The target is a LysR substrate-binding domain-containing protein from Actinomycetes.

Target sequence: MHDGRADVSVVRHPIDPLGLVVRPLYTEPRVAVLPADHRLAGKEAVALFDLAAEHLLQDPGQVPGWRAVATELRTGRPAVPVFLSVEEKLEHVAAGRGVIFLPLSVMTFYTRPDIAYVPVPDLAPNEVSLAWPADRQVPLAEEFALLAAQ

Starting binder sequence: MSDDFLTVEIEDDFDGGRPPSYVFAFDVRDPESESDFVEFLQRRYPGFIAPYVIRIVLKLFRRHLR

Predicted complex (target, then binder):
Amino acid sequence: MHDGRADVSVVRHPIDPLGLVVRPLYTEPRVAVLPADHRLAGKEAVALFDLAAEHLLQDPGQVPGWRAVATELRTGRPAVPVFLSVEEKLEHVAAGRGVIFLPLSVMTFYTRPDIAYVPVPDLAPNEVSLAWPADRQVPLAEEFALLAAQ
Amino acid sequence: MSDDFLTVEIEDDFDGGRPPSYVFAFDVRDPESESDFVEFLQRRYPGFIAPYVIRIVLKLFRRHLR
């Protein structure tokens, strides 16, 4: 989006909204990503609080409400590996090194027998929006966004 | 790009990093362009993104088809 190659972009929040018109498109639930043998792996849903003792394998700022429940943050900040891909994080989850929280659609892209996905209904959903440059008037892009709102 | 083309980007980032993305140019007056984009979305983004974007594309095409 920010390199000016597109008239309109579909983006996942958080984004830097500077210079953009941003319109909501839909929201997407988040799931906990657990080792397949985790005690909660078979549940239909869990509360964020049920995972409060787990080690988080992502930036706590990416998980709304995590700081309020997490026991590991009471004594200091754990090291979070920089530059890990989603695939690399899933390998760590499968190895029992921690958990992560991702948008539900991750399940359609990453299917592994050694991990499980469990809905976390009290975790704020991922927001997906349309975005385009505020200083660039593209009539078709504006029409596209208007049709999205119907 | 002509007035008939809309370039749509889809950012495929689940974890807040620098997103990989796909950019597709959609010709609003060409039924084959619409069909190609719908098929791409269904193949590449089965699930949440494709239904929302396809709905918009079909509405846009209907407004511009003569």

All structures and effects on binding described here are computer predictions, not laboratory measurements.

## Step 1: L6Y and T7M

Problem: On the binder's first strand, L6 rests against target D7, L140, A141 and F144, while T7 makes backbone hydrogen bonds with target D7 and V8. Do the replacements L6Y and T7M damage the interface?

Solution: Yes, predicted binding suffers greatly, and no reliable placement emerges. Tyrosine may be too bulky and polar for this largely hydrophobic patch, though T7M could contribute. The starting design remains the incumbent, the best so far.

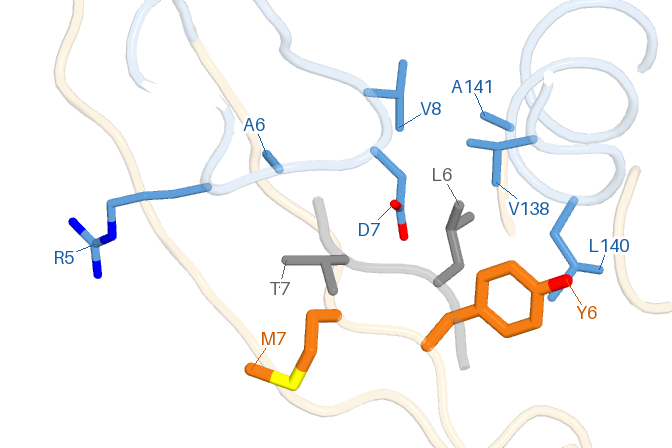
L6Y and T7M are overlaid on the earlier pose near target D7, V8, L140 and A141, with old side chains gray, new ones orange and target residues blue. The close-ups each come from a single predicted structure, whose polar contacts are dashed; the text counts only contacts that most of the models share.

## Step 2: D3E and F5V

Problem: Binder loop residue D3 grazes target L140, and strand residue F5 grazes target D7 and L140. True or false: D3E with F5V changes predicted binding very little.

Solution: True, as predicted, and the incumbent stays. The new residues make the same glancing contacts, so these positions probably contribute little.

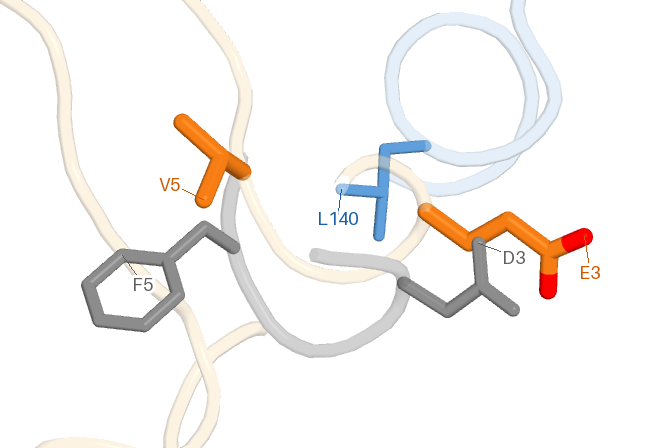
D3E and F5V are shown with target L140.

## Step 3: L6H and K59W

Problem: Binder L6 occupies the patch around target F144, and K59, on the binder's second helix, leans on target L147. Would one anticipate a drop in predicted binding with L6H and K59W?

Solution: Yes, much weaker binding is predicted, without a dependable pose. Polar histidine may suit the patch poorly, or tryptophan may crowd the helix contact. Neither is kept.

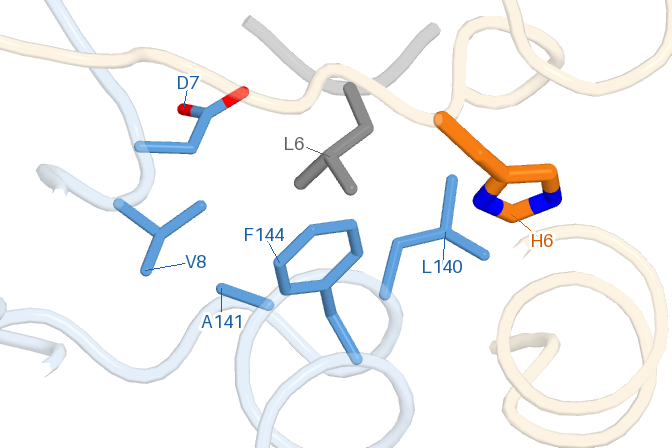
L6H is overlaid on the earlier pose beside target L140, A141 and F144.

## Step 4: L6R and F14N

Problem: Binder L6 covers target L140, A141 and F144, while loop residue F14 lies against target R12, P103, V106 and F109. In which direction do L6R and F14N move predicted binding?

Solution: Sharply downward in the prediction, with no trustworthy placement. Both put polar groups on mostly nonpolar surfaces, where shedding water is probably costly. The incumbent stands.

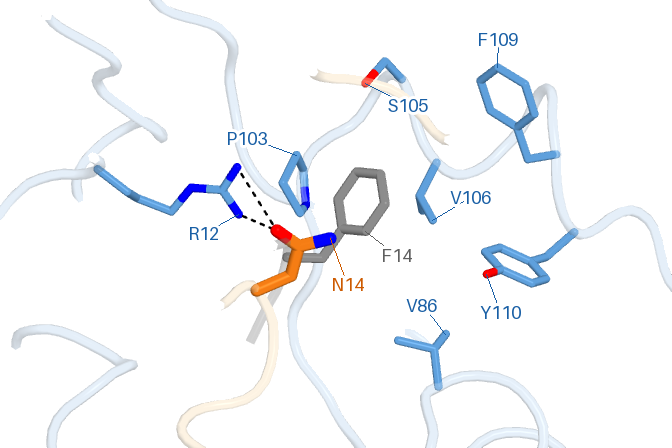
F14N is shown near target R12, P103, V106 and F109.

## Step 5: D3F and E9P

Problem: Binder D3 skims target L140. Binder strand residue E9 touches target M1, hydrogen-bonds to target S9 and pairs its backbone with target V8 and V10. Do D3F and E9P disrupt association?

Solution: Yes, predicted association is severely disrupted, leaving the pose uncertain. Proline lacks the amide hydrogen used in strand pairing, making E9P the likelier cause. Both are dropped.

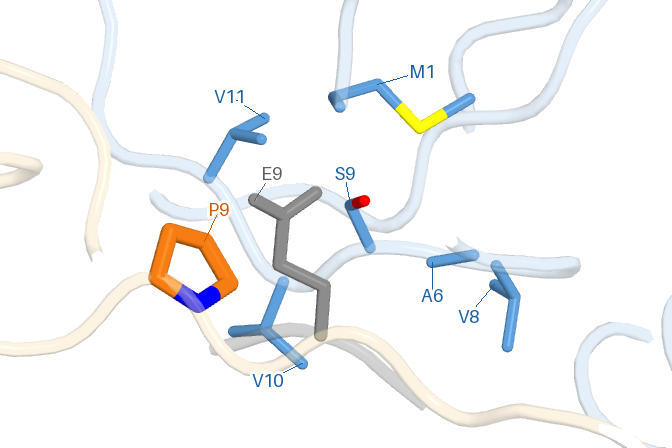
E9P is overlaid on the earlier pose alongside target V8, S9 and V10.

## Step 6: E9I and K59Y

Problem: Binder E9 hydrogen-bonds to target S9, and binder K59 contacts target L147. What is the effect of E9I with K59Y?

Solution: Negative, and strongly so in the prediction, which finds no convincing pose. Isoleucine suits strands but has no side-chain hydrogen bond to offer, and an aromatic ring at 59 may again fit poorly. The causes cannot be separated, and the incumbent stays.

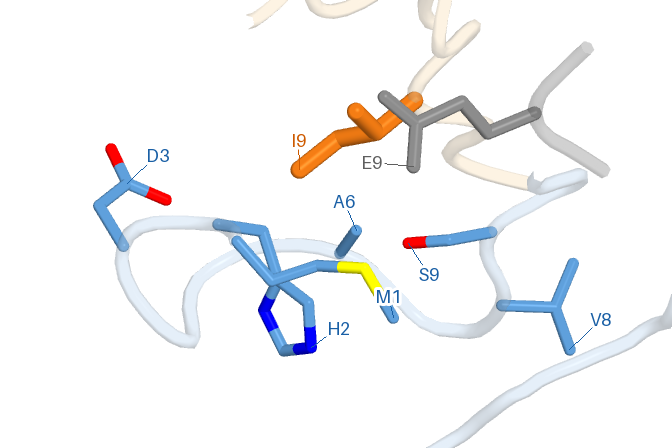
E9I is shown near target M1, V8 and S9.

## Step 7: V8I and Y52M

Problem: Binder strand residue V8 meets the target's own V8, and binder helix residue Y52 lies on target L25 and Y26. Do V8I and Y52M damage the interface?

Solution: No, they are predicted to benefit binding, and the variant becomes the incumbent. Binder I8 also reaches target F144, while M52 keeps the tyrosine's partners. Binder P46 gains contact with target V106, binder I56 with target L147, and the backbone of binder F48 hydrogen-bonds to target S105. Closer hydrophobic packing may explain the pair's gain.

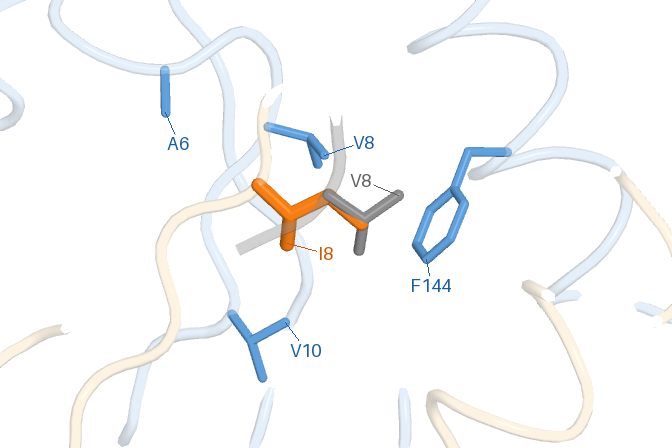
V8I is shown with target V8, V10 and F144.

## Step 8: R18K and F26L

Problem: Neither R18, in a binder loop, nor F26, on the binder's second strand, touches the target consistently. True or false: R18K with F26L changes predicted binding very little.

Solution: False; predicted binding improves, and both are carried forward. The new residues also lack steady contacts, so the interface does not explain the gain. An effect on the binder's own fold is possible.

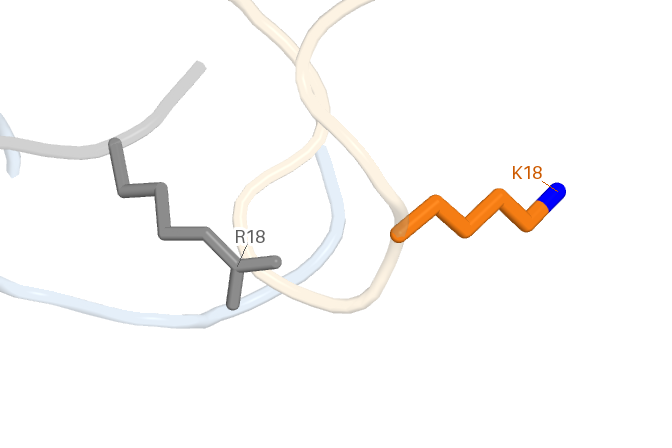
R18K is shown with the old binder overlaid on the new pose and no target residue near enough to draw.

## Step 9: K18R and F48L

Problem: Binder K18 has no regular target partner. Binder helix residue F48 touches target Y26, E28 and S105, with a backbone hydrogen bond to the serine. Would one anticipate a drop in modelled binding with K18R and F48L?

Solution: No, comparable binding is predicted, and the incumbent remains. R18 stays out of contact and L48 preserves the phenylalanine's interactions, suggesting that no aromatic ring is needed at 48.

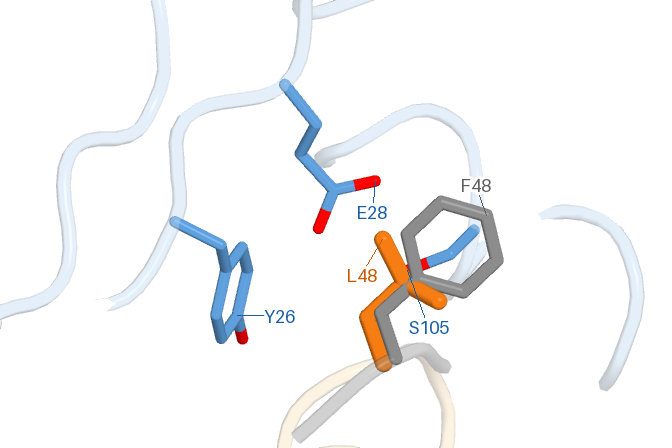
F48L is shown beside target Y26, E28 and S105.

## Step 10: V28E and P46M

Problem: In the binder's loops, V28 touches target L140, and P46 sits against target V106, F109 and Y110. Which way does predicted binding move with V28E and P46M?

Solution: Steeply downward, by prediction, and the placement becomes unreliable. Glutamate brings charge to a hydrophobic contact, while methionine may be too long for the proline's place. Neither is kept.

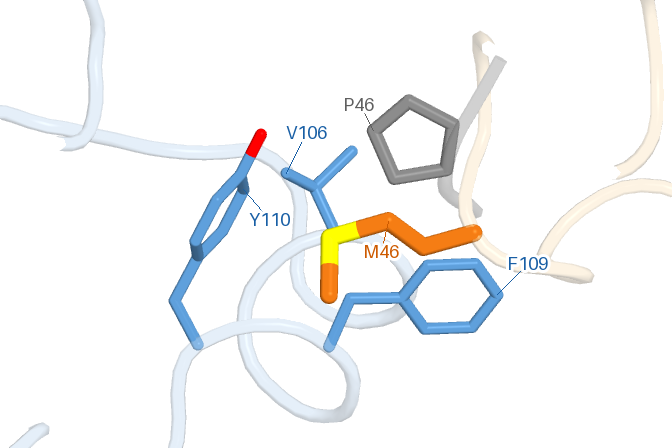
P46M is overlaid on the earlier pose near target V106, F109 and Y110.

## Step 11: D4S and L6H

Problem: Binder loop residue D4 only brushes target L140, whereas binder L6 nestles against target L140, A141 and F144. Do D4S and L6H disrupt association?

Solution: Yes, severe disruption is predicted, with no credible pose, so the incumbent stays. Histidine at 6 has now fared badly with different partners, which suggests that this patch disfavors a polar ring.

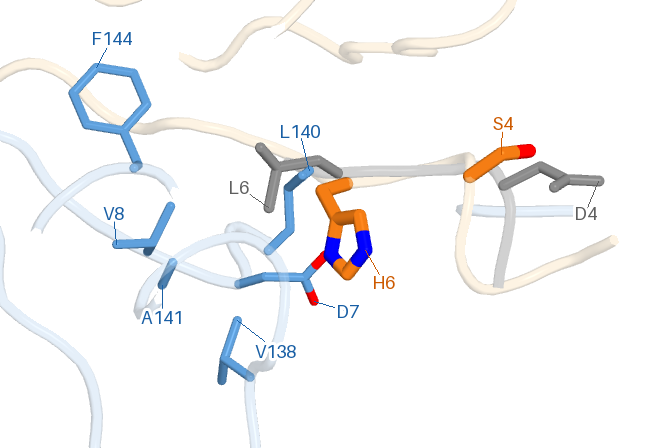
D4S and L6H are shown near target D7, L140, A141 and F144.

## Step 12: L6F and I8V

Problem: Binder L6 and I8 both touch target F144, with I8 also meeting target V8. What is the effect of L6F with I8V?

Solution: Negative, the prediction says, and both are dropped. Binder F6 keeps the leucine's contacts and adds target V8, and binder D15 gains a salt bridge to target K89. However, binder V8 falls short of target F144. That lost packing, or the ring's bulk, may outweigh the additions.

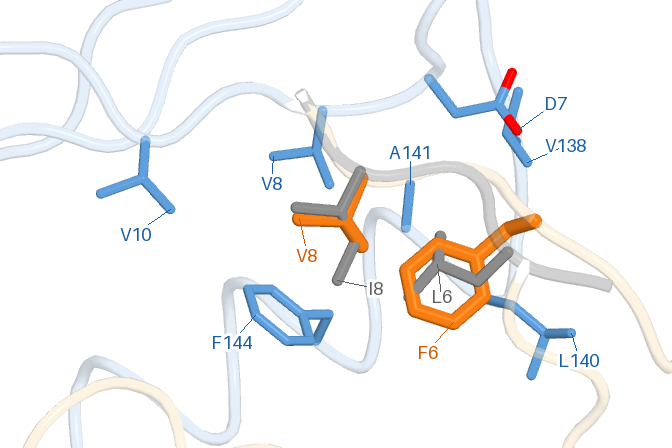
L6F and I8V are shown with target V8, L140, A141 and F144.

## Step 13: F14Y and L60V

Problem: Binder F14 now lies against target R12, L102 and P103, and binder helix residue L60 against target E143 and L147. Do F14Y and L60V damage the interface?

Solution: Yes, modelled binding suffers, and the incumbent stays. Binder Y14 loses target R12, while binder V60 trades target E143 for F144. Binder H64 gains target L140, but the added hydroxyl or the shorter helix side chain probably worsens the fit.

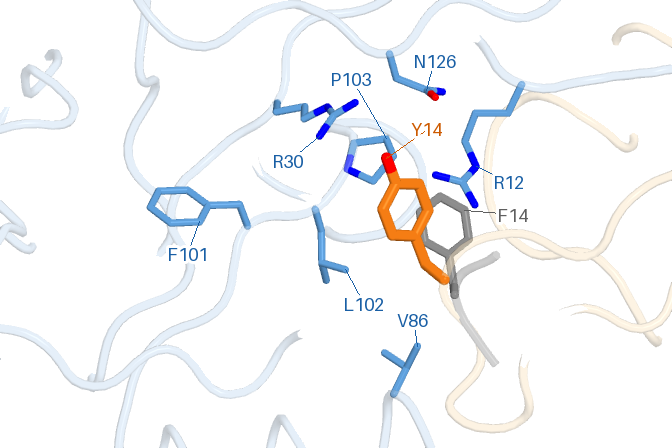
F14Y is shown near target R12, L102 and P103.

## Step 14: F14P and G17S

Problem: Binder F14 contacts target R12, L102 and P103, and G17, in the same loop, skims target L84 and S85. True or false: F14P with G17S changes predicted binding very little.

Solution: False; predicted binding improves, giving a new incumbent. Binder P14 touches target R12, P103 and V106, while S17 grazes target V82, F83, L84 and K89. Target R12 gains a backbone hydrogen bond with binder E11 and a salt bridge with binder D12. Binder E9 loses its bond to target S9 and nears the like-charged target D3. Both replacements restrict the backbone, which may steady the loop enough to offset those costs.

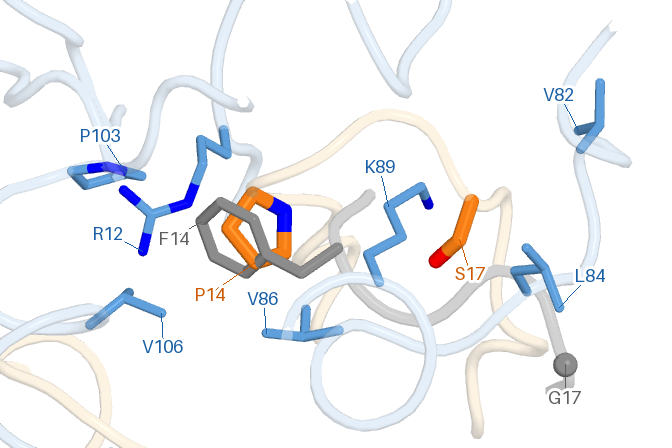
F14P and G17S are shown with target R12, L84, K89, P103 and V106.

## Step 15: P46V and F48R

Problem: Binder P46 meets target V106, F109 and Y110, and binder F48 meets target Y26 and S105. Would one anticipate a drop in computed binding with P46V and F48R?

Solution: No; better binding is predicted, and both join the incumbent. Binder V46 retains target V106 and F109. Binder R48 keeps the ring's contacts and hydrogen-bonds to the backbone of target T27. Further along the helix, R55 bonds to the backbone of target A148 and Q150, and I56 reaches target L25. The pair may seat the helix better, with arginine supplying both a nonpolar stem and a polar tip.

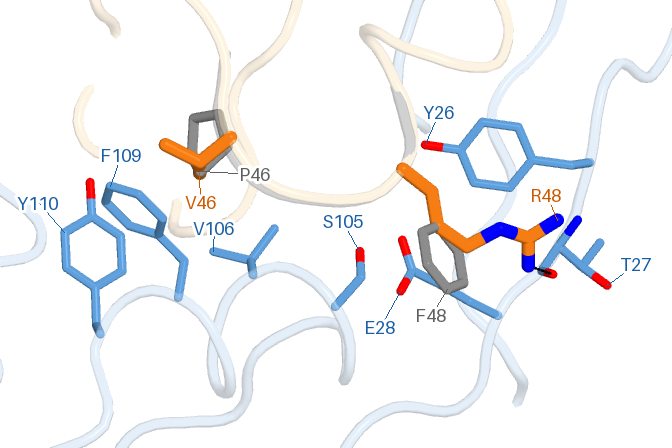
P46V and F48R are shown with target Y26, T27, S105, V106 and F109.

## Step 16: D12I and G16R

Problem: Binder loop residue D12 forms a salt bridge with target R12, and binder G16 lightly touches target Q62, V82 and K89. In which direction do D12I and G16R move predicted binding?

Solution: Far downward in the prediction, so neither is kept. Binder I12 merely grazes target R12. Binder R16 contacts target R12 and Q62 and bonds to the backbone of target H13 and P14. Removing an acid and adding a positive charge beside the target's arginine probably costs more than these contacts return.

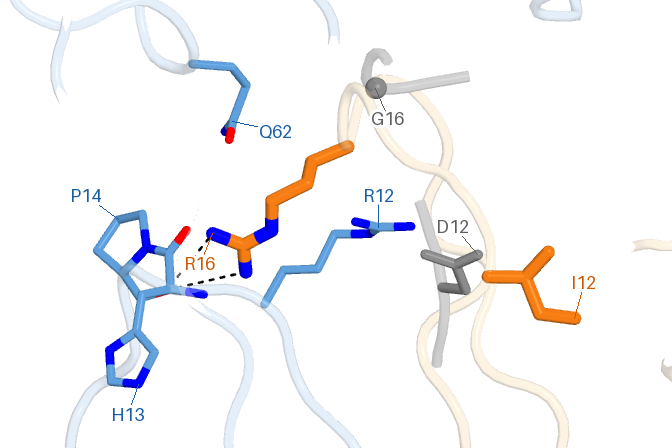
D12I and G16R are shown with target R12, H13, P14 and Q62.

## Step 17: D13T and G47D

Problem: In the binder's loops, D13 brushes target R12 and Q62, and G47 brushes target S105 and V106. Do D13T and G47D disrupt association?

Solution: Yes, predicted association weakens, and the incumbent stands. Target R12 gains a hydrogen bond from the backbone of binder T13 and a salt bridge with binder D47, but loses its backbone pairing with binder E11. Binder T7 also loses bonds to target D7. The new interactions may come at the strand's expense.

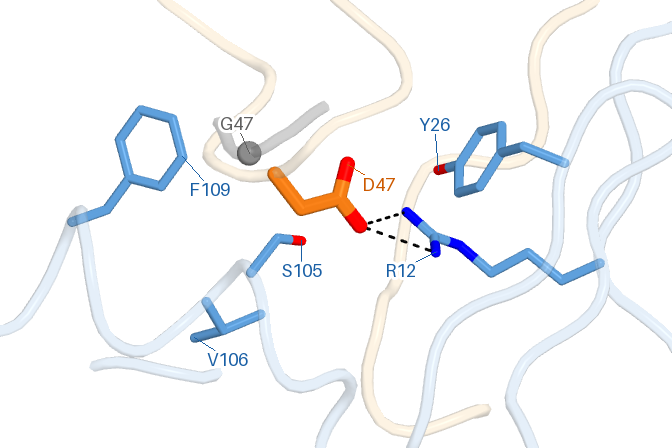
G47D is shown near target R12, S105 and V106.

## Step 18: D4W and L6M

Problem: Binder D4 skims target L140, and binder L6 lies among target D7, V8, L140, A141 and F144. What is the effect of D4W with L6M?

Solution: Neutral, as predicted, so the incumbent remains. Binder W4 stays peripheral and M6 keeps the leucine's partners, though binder I8 loses target F144. Being flexible and nonpolar, methionine probably adapts to this patch better than rings or charged groups.

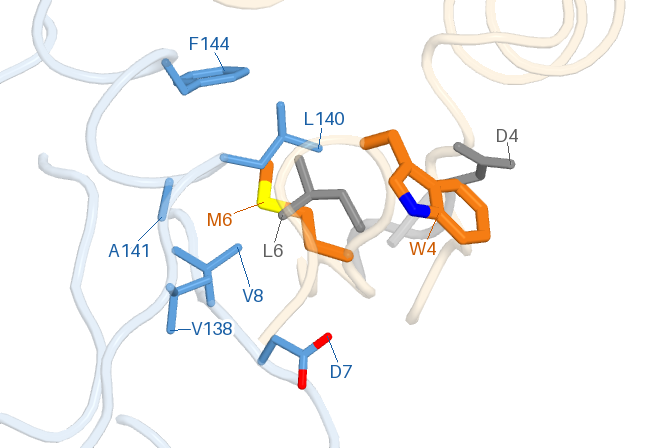
D4W and L6M are shown near target V8, L140, A141 and F144.

## Step 19: V53D and R55K

Problem: On the binder's second helix, V53 touches target V10, and R55 hydrogen-bonds to the backbone of target A148 and Q150. Do V53D and R55K damage the interface?

Solution: Yes, predicted binding suffers greatly, and both are dropped. Binder D53 still touches target V10, adding a salt bridge to target R12 and a hydrogen bond to target Y26, while K55 makes no lasting contact. The pose shifts, and binder L6 leaves target L140, A141 and F144. Charge at a hydrophobic contact and the loss of arginine's bonds may both unseat the binder.

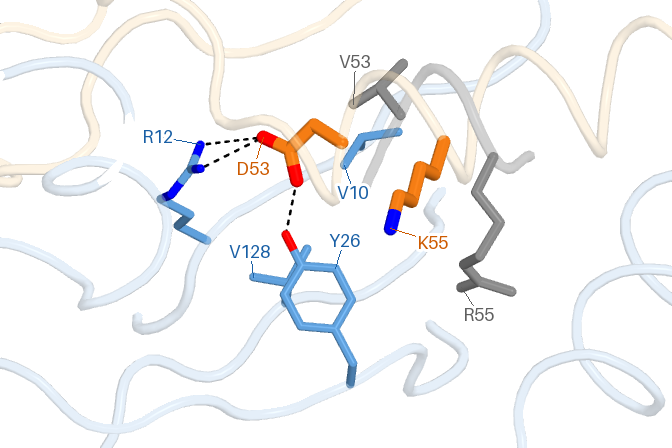
V53D and R55K are shown near target V10, R12 and Y26, with the old binder overlaid on the new pose.

## What the predictions favor

The best design comes from step 15 and carries V8I, F14P, G17S, R18K, F26L, P46V, F48R and Y52M. It is predicted to bind far better than the starting design, with a confidently modelled interface.

Final binder sequence: MSDDFLTIEIEDDPDGSKPPSYVFALDVRDPESESDFVEFLQRRYVGRIAPMVIRIVLKLFRRHLR

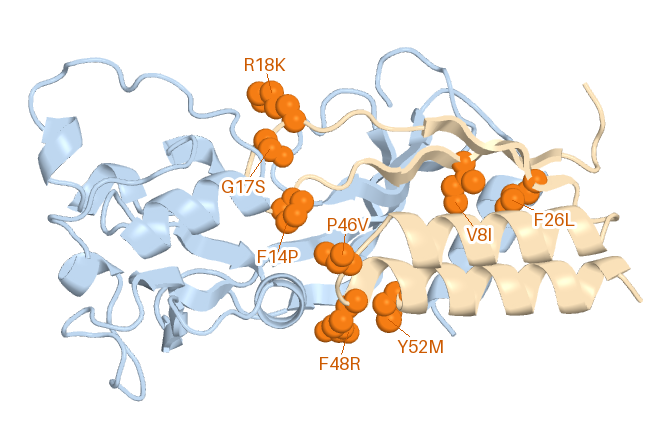
The final complex shows the target in pale blue, the binder in pale orange and side chains changed from the start as orange spheres.

Because replacements come in pairs, individual preferences are inferences. The predictions favor a binder strand whose residues 7, 9 and 11 pair with the target backbone between D7 and R12. Beside it, the patch around target F144 suits leucine or methionine at binder position 6 and isoleucine at 8.

In the binder's loops, they favor an acid at 12 for target R12, an acid at 15 for target K89, and compact nonpolar residues at 14, 28 and 46. Along the binder's helix, they favor arginines at 48 and 55 to reach the target backbone, and aliphatic side chains at 49, 52, 53, 56 and 60 over target V10, L25, Y26, F144 and L147. Binder R63 and H64 add polar contacts with target E143.

The changes to avoid, on these predictions, are polar or aromatic residues at binder position 6, proline or isoleucine at 9, large rings at 59, acids at 28 or 53, and extra positive charge near target R12. New salt bridges appear to be a poor trade when they disturb strand pairing or hydrophobic packing.